A nanobody against a lipoprotein

The surface that this nanobody covered was a patch of strands and adjoining loops on its target, a lipoprotein. Leucine and valine side chains lay there among threonines, a histidine and exposed backbone, offering both greasy spots and partners for hydrogen bonds.

The target sequence: MKKLLVIAALLSLTACSKVSIENYEKISVGMEKAELEKVLGSADSCEEKTLHTNCVWGNESKNITVTLVSDRVTLFSKKGL

The starting nanobody: QVQLQESGGGLVQAGGSLRLSCAASGSDIIVLYMGWYRQAPGKEREFVAGINKNGRTAYADSVKGRFTISRDNDTVYLQMNSLKPEDTAVYYCAALVIELYQSPDTHDYWGQGTQVTVSS

A model of the two together, with the target as the first chain:
């Protein structure tokens, strides 16, 4: 129990360290999800629909949100950067 | 309440050209993205080309240099040049839409498909 909580916290902290204005500025429309994940790491959460997927990096106060269509960046936004 | 109307499919000889079009219609909508997808018999549906509301485009590698996507308001076009038998498929229009007086979420819409057949 306690060791699992520590591992989860470390993974979350690693993901948040790439949420920055510098990395946000590397995102472009048409970028493939694999390329996007080289910039930001694995998304903290993704919600899939029939055409698009919304993925989030970071937390409620500081995040990058990306809308993917066919695994390509279609829209993106930032909060708290 | 959003409808996608596709047109322009048909039979063409290899090396020929076709122009597909798709109009998105509905009351009080914002069409964020429109794209073309295709499905050949026995294969999964694949991305062909897409265009955002701001005019940015993306293409599958297999069609770069041969296909051009363009957009005029809520109508998208796919100019398909130098067609090959491998381009034979049902082509689907798709759109990502916000409906202003509905849920604030984005909604997915798909057309019914238009057949493109390229003979050798």
């Amino acid at each position: 129990m306690k060791k699992l909580l520590v591992i989860a916290a470390l993974l979350s902290l690693t993901a948040c360290s790439k949420v920055s204005i510098e990395n946000y500025e590397k995102i472009s429309v048409g970028m493939e999800k694999a390329e996007l994940e080289k910039v930001l790491g694995s998304a903290d959460s993704c919600e899939e629909k029939t055409l698009h997927t919304n993925c989030v990096w970071g937390n409620e106060s500081k995040n990058i949100t990306v809308t993917l269509v066919s695994d390509r960046v279609t829209l993106f936004s930032k909060k708290g950067l | 309440q959003v409808q996608l109307q596709e047109s322009g499919g048909g039979l063409v000889q290899a090396g020929g050209s076709l122009r597909l079009s798709c109009a998105a219609s509905g009351s009080d909508i914002i069409v964020l993205y429109m794209g073309w997808y295709r499905q050949a018999p026995g294969k999964e549906r694949e991305f062909v080309a897409g265009i955002n509301k701001n005019g940015r485009t993306a293409y599958a590698d297999s069609v770069k240099g041969r296909f051009t996507i363009s957009r005029d308001n809520d109508t998208v076009y796919l100019q398909m040049n130098s067609l090959k038998p491998e381009d034979t498929a049902v082509y689907y229009c798709a759109a990502l839409v916000i409906e202003l007086y509905q849920s604030p979420d984005t909604h997915d819409y798909w057309g019914q498909g238009t057949q493109v057949t390229v003979s050798s």

All structures and changes in binding here were computed, and none was tested at the bench. Residues are numbered sequentially along each chain, without an antibody numbering scheme. A script chose the replacements, and each trial was compared with the parent, the best design up to that point.

At the start, the binder's Y33 in CDR1, A94 and D108 in CDR3, and framework residues Y37 and W110 surrounded the target's L51. The binder's Y37 and F47 met the target's S70, while L96, T106 and D108 met its H52.

In the first trial, engineering R56→Y and D108→L into the binder made it a far looser predicted partner, with no reliable docked pose. The binder's R56, in CDR2, had rested on the target's V29. D108 had hydrogen-bonded to the target's backbone at T50, L51 and H52, and to the T50 and H52 side chains. Leucine cannot make such bonds, a plausible cause, although the tyrosine may have contributed.

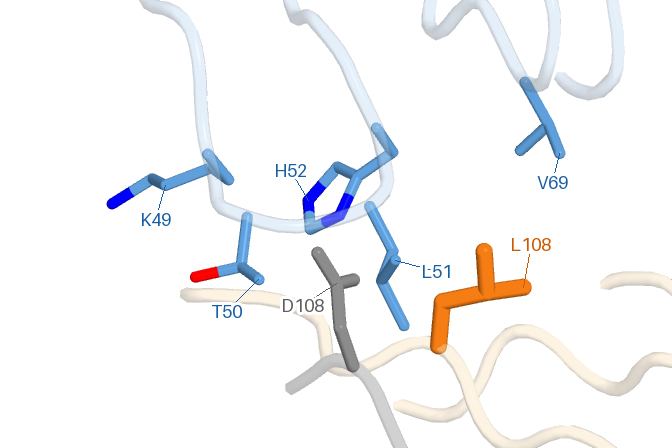
D108→L beside the target's T50, L51 and H52, with the old side chain gray, the new one orange and target residues blue. In every panel, a dashed line is a polar contact in that particular model; the text goes by what most predictions agree on, which may be fewer bonds.

Predicted affinity following N54→R in CDR2 and T106→Q in CDR3 turned out higher. The binder's position 54 had no steady contact before or after. T106 had hydrogen-bonded to the target's H52, whereas the longer glutamine bonded to the target's N54 and T67 and packed against T67. That reach to polar strand residues may explain the gain, though the two replacements were not separated, and R56 lost its packing on V29. This design became the parent.

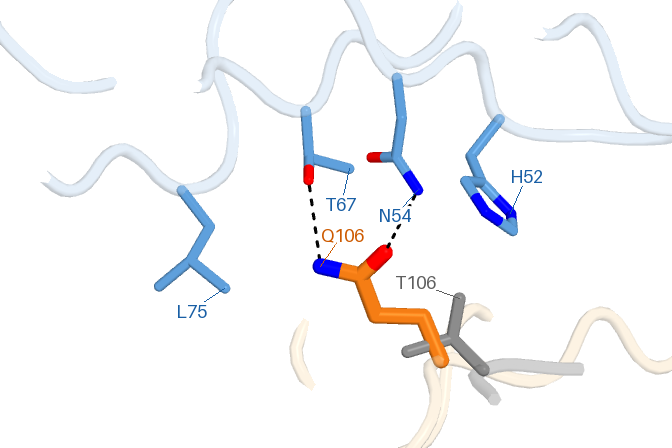
T106→Q with the target's H52, N54 and T67.

Once Q106→L and D108→W were adopted, the binder was predicted to hold the target far more loosely, and its placement became uncertain. Leucine could not renew glutamine's bonds to the target's N54 and T67, and bulky tryptophan could not accept hydrogen bonds as aspartate had. Either loss might have been enough.

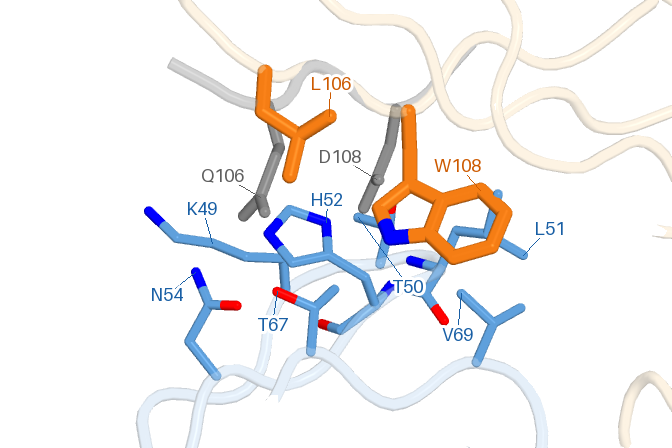
Q106→L and D108→W laid onto the parent's pose, near the target's T50, H52, N54 and T67.

Within the binder, Y33→L with L96→P greatly decreased modelled affinity and left no trustworthy pose. Y33 had lain against the target's L51 and V69, and L96 against its H52. Leucine lacks the ring's broad face, and proline constrains the backbone, so both hydrophobic contacts may have suffered.

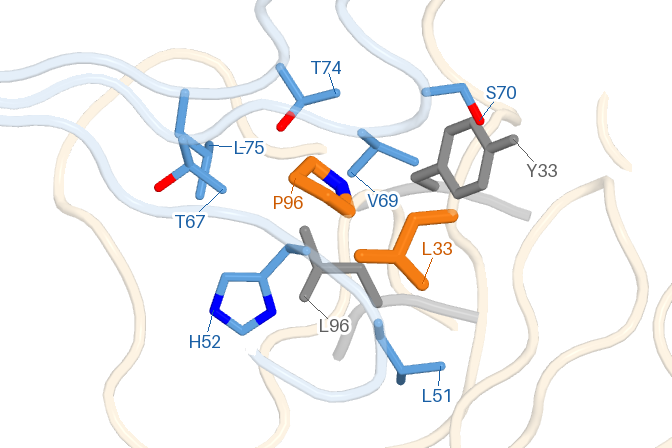
Y33→L and L96→P with the target's L51, H52 and V69.

The L32→M and D108→H replacements sharply reduced predicted affinity, and the complex could not be modelled with confidence. The binder's L32, in CDR1, had only grazed the target's T74 and L75. Suspicion therefore fell more on histidine, which is polar but lacks aspartate's compact, charged pair of oxygens.

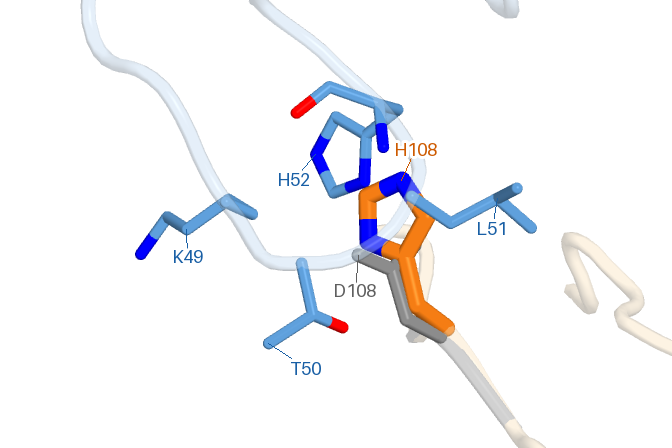
D108→H laid onto the parent's pose, by the target's T50, L51 and H52.

With Y33→F and D108→E built in, the target was expected to find the binder a much looser partner. Phenylalanine still packed on the target's L51 and V69 and added T74. Glutamate kept the bonds to the backbone and H52 and packed on K49 and T50, but lost the bond to the T50 side chain. Elsewhere, the binder's L32 and R56 gained packing, while W110 lost its bond to T50 and A58 left R72. The longer acid perhaps displaced its neighbours, though so many surviving contacts left the size of the drop poorly explained.

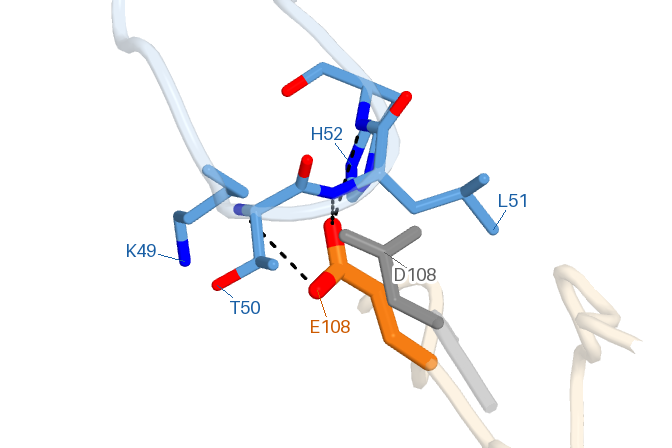
D108→E with the target's K49, T50, L51 and H52.

Computed affinity following L96→M and D108→E came out far lower, this time without a dependable pose. Both positions had touched the target's H52, and both side chains grew longer. Glutamate had now appeared in two large losses, suggesting that charge alone was insufficient at 108, although it was never tried alone.

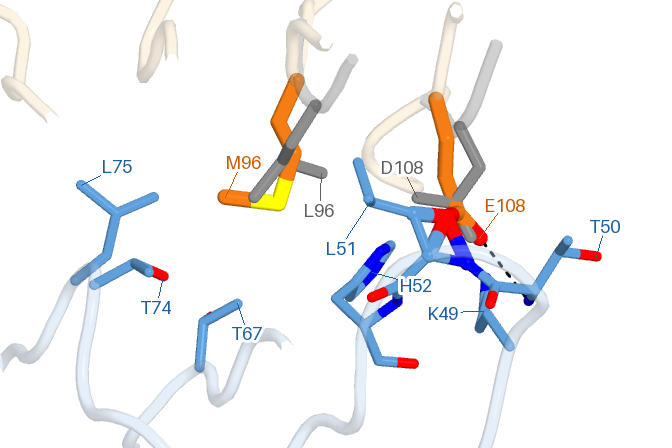
L96→M and D108→E near the target's T50, L51 and H52.

Once K53→Y and R56→Q were introduced into CDR2, the binder was predicted to grip the target far more tightly. K53 had made no lasting contact, while tyrosine brushed the target's V29, T74 and L75. Glutamine kept the hydrogen bond that R56 made in the parent to the V29 backbone, and packed on V29 in place of G30. The binder's R54 also settled against V29. Shedding two positive charges may have helped the loop close over this hydrophobic spot, but the modest new contacts did not show which replacement mattered more. This became the parent.

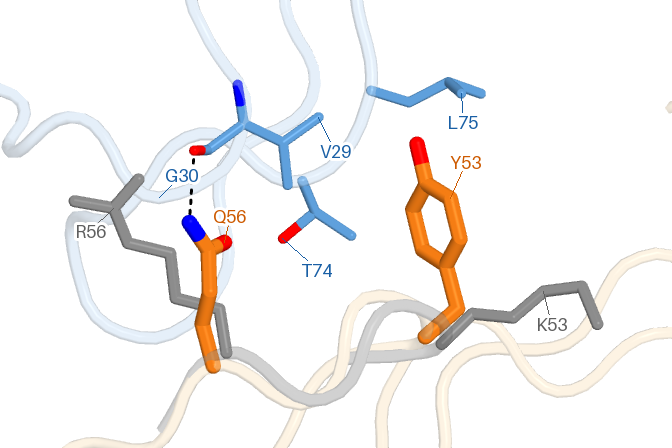
K53→Y and R56→Q with the target's V29, G30, T74 and L75.

Changing the binder by Y53→F and D108→N greatly decreased its predicted affinity, and no convincing pose emerged. Y53 had touched the target only lightly, whereas D108 had held the T50 to H52 loop. Asparagine has nearly aspartate's shape but trades the charge and one accepting oxygen for a donor group, which probably suited that backbone poorly.

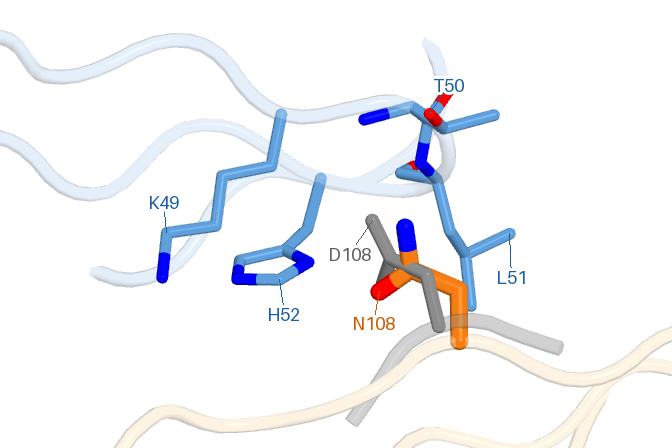
D108→N beside the target's T50, L51 and H52.

The Q56→R and L96→I replacements strongly reduced modelled affinity. Arginine packed on the target's V29 without glutamine's backbone bond, and isoleucine touched L51 as well as H52. The binder gained contacts at the target's T74 and L75, but Y37 lost its bond to S70, R54 left V29 and A58 left R72. The binder seemed to have shifted, and the extra packing did not compensate.

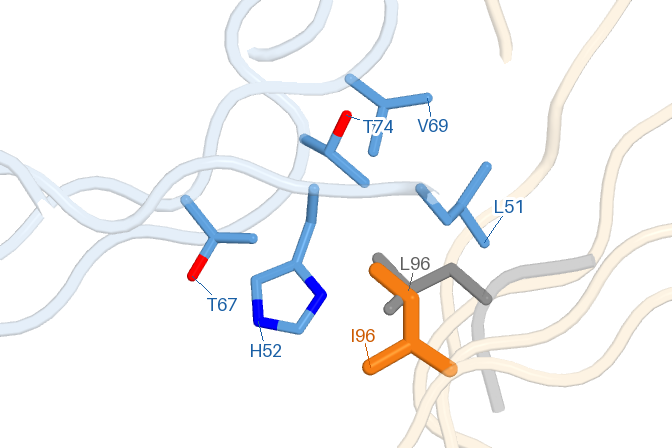
L96→I with the target's L51, H52 and V69.

Engineering in L32→W and A95→I gave a far looser predicted partner whose position on the target was doubtful. The binder's L32 had skimmed the target's T74 and L75, and A95, in CDR3, had skimmed L51. Both replacements added bulk, and such faint contacts need not have meant there was room to fill.

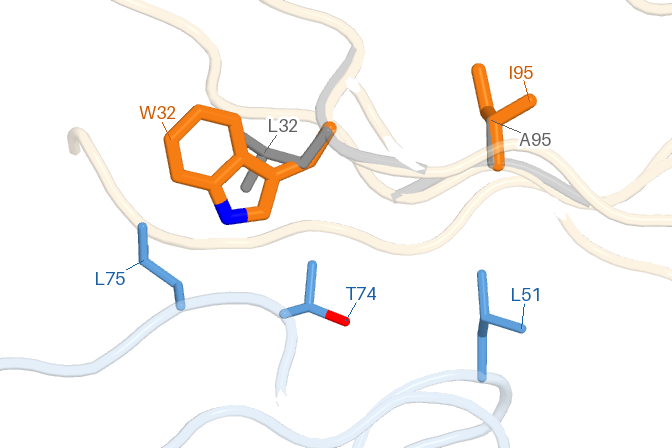
L32→W and A95→I laid onto the parent's pose, near the target's L51, T74 and L75.

Predicted affinity following A94→M and L96→Y turned out much lower, with no credible docking. The binder's A94 had packed on the target's L51 and L96 on its H52. Two larger side chains probably crowded a place where L51 was already closely surrounded.

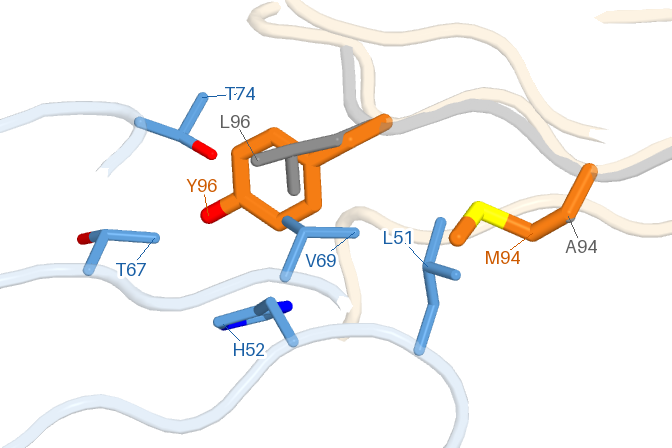
A94→M and L96→Y laid onto the parent's pose, by the target's L51 and H52.

Once Y33→V alone was adopted, the binder was expected to attach far more loosely, and its pose was unresolved. Here the loss belonged to a single position. Valine is hydrophobic, but was presumably too short to span the target's L51 and V69 as tyrosine had.

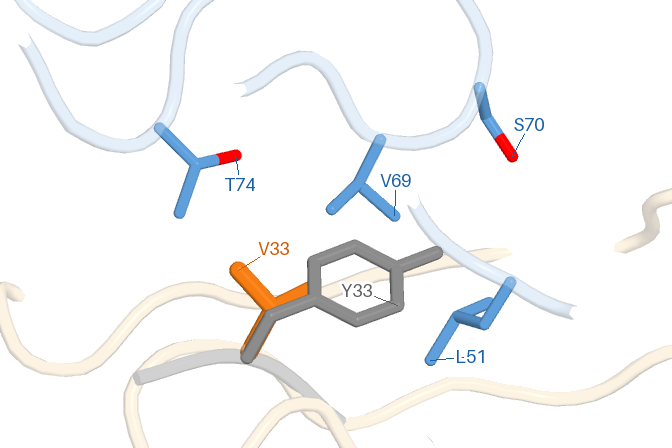
Y33→V laid onto the parent's pose, with the target's L51 and V69.

Within the binder, L32→F with Y53→F left predicted affinity about the same. Light touches gave way to packing, F32 on the target's L75 and F53 on its V29, without a net benefit, so the parent stayed. The hydroxyl at 53 appeared dispensable, which pointed to D108→N as the likelier cause of the earlier loss with Y53→F.

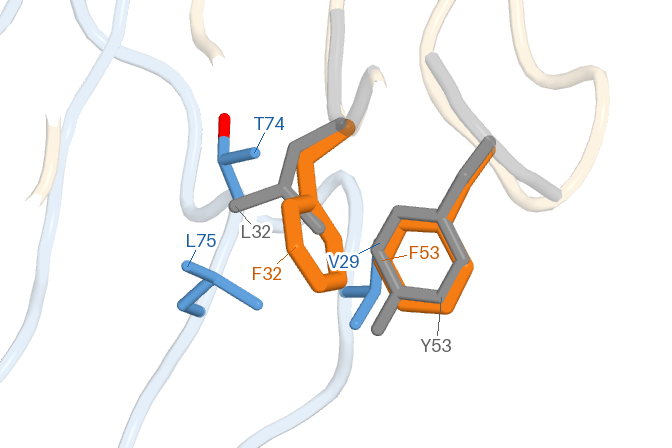
L32→F and Y53→F with the target's V29, T74 and L75.

The Y33→I replacement reduced computed affinity steeply and yielded no reliable pose. One more carbon than valine offered was apparently no substitute for the flat ring that had covered the target's L51 and V69.

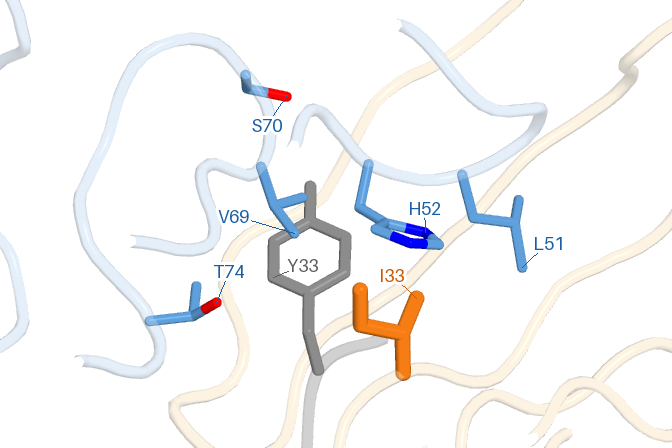
Y33→I with the target's L51, V69 and T74.

With L96→I and D108→F engineered in, the target was predicted to find a far looser partner, one that could not be placed with any certainty. Isoleucine altered the shape that had rested on the target's H52, and phenylalanine offered no hydrogen bonds to the T50 to H52 loop. Since an earlier variant with I96 had still docked, phenylalanine seemed the more disruptive.

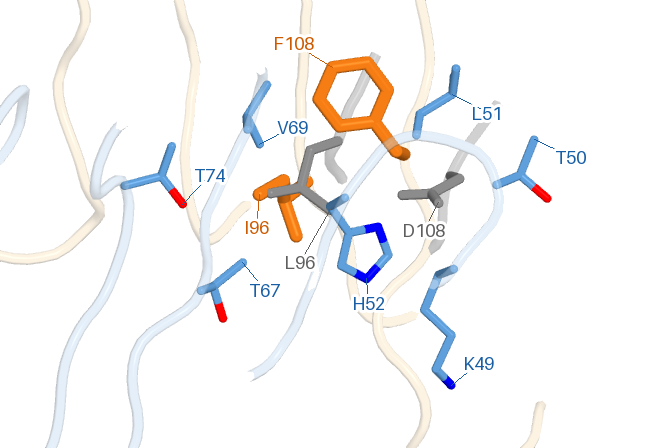
L96→I and D108→F near the target's T50, L51 and H52.

Modelled affinity following N52→Y in CDR2 turned out higher. The binder's asparagine had hardly reached the target's V29 and G30. Tyrosine packed against V29, R72 and T74 and hydrogen-bonded to the V69 backbone. The binder's Q56 added packing on G30 and L96 on V69, while Q106 moved its packing from T67 to H52. This lone replacement earned the credit, probably because a long ring with a polar tip bridged a gap that asparagine left open. It became the parent.

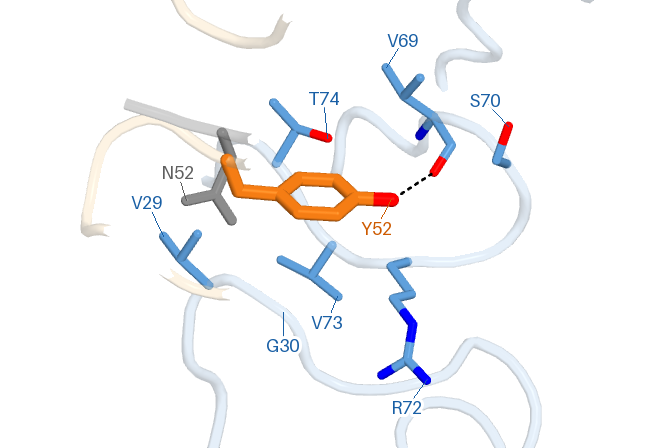
N52→Y with the target's V29, V69, R72 and T74.

Once Y33→L and A94→E were made, the binder was predicted to bind much more loosely, with no settled pose. Both original residues had packed on the target's L51. The ring was gone again, and glutamate would have put a charge against a greasy side chain, likely a further cost.

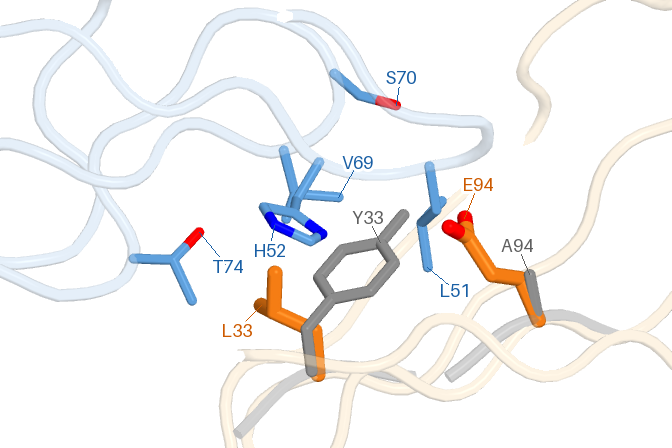
Y33→L and A94→E laid onto the parent's pose, by the target's L51 and V69.

Within the binder, Y33→R with A95→W greatly decreased expected affinity and left the docking in doubt. Arginine brought charge to where tyrosine had covered the target's L51 and V69, and tryptophan brought bulk to where alanine had just touched L51. Either could have spoiled the fit.

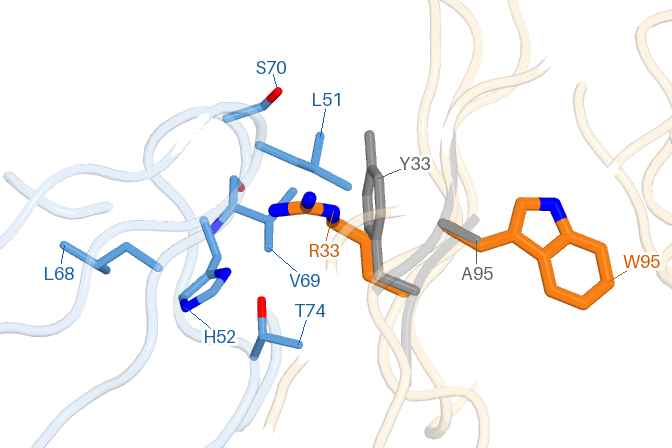
Y33→R and A95→W laid onto the parent's pose, near the target's L51 and V69.

The best design overall carried N52→Y, K53→Y, N54→R, R56→Q and T106→Q. It was predicted to bind far better than the starting nanobody, with a confidently modelled interface.

Its sequence: QVQLQESGGGLVQAGGSLRLSCAASGSDIIVLYMGWYRQAPGKEREFVAGIYYRGQTAYADSVKGRFTISRDNDTVYLQMNSLKPEDTAVYYCAALVIELYQSPDQHDYWGQGTQVTVSS

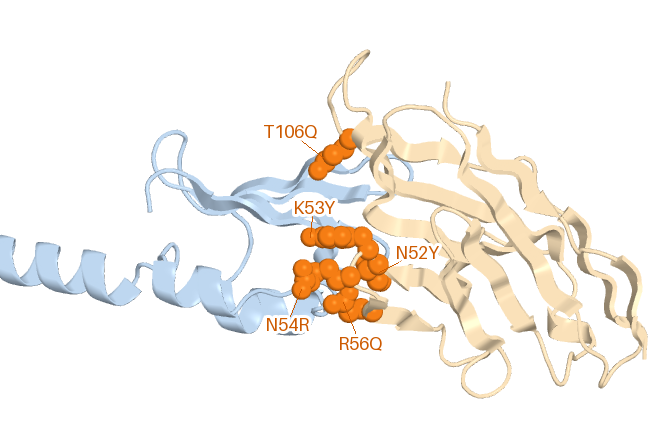
The final complex, with the target pale blue, the binder pale orange and side chains that differ from the start as orange spheres.

Taken together, the predictions favored a binder that enclosed the target's L51 and hydrogen-bonded to the loop around it. That meant aspartate at 108, tyrosine at 33 over L51 and V69, small residues at 94 and 95, and leucine at 96 against H52. The framework's Y37, F47 and W110 completed the grip on L51, S70 and T50, though they were never varied. Around this core, the models favored tyrosine at 52, an aromatic ring at 53 and glutamine at 56 about the target's V29, and glutamine at 106 reaching its H52, N54 and T67. Of these gains, only the one at 52 was isolated.

The predictions argued against aliphatic side chains at 33, added bulk or charge beside L51, and replacing D108, even with glutamate or asparagine, although every change at 108 came with a second replacement. What they favored was keeping that core and extending aromatic and hydrogen-bonding side chains around it.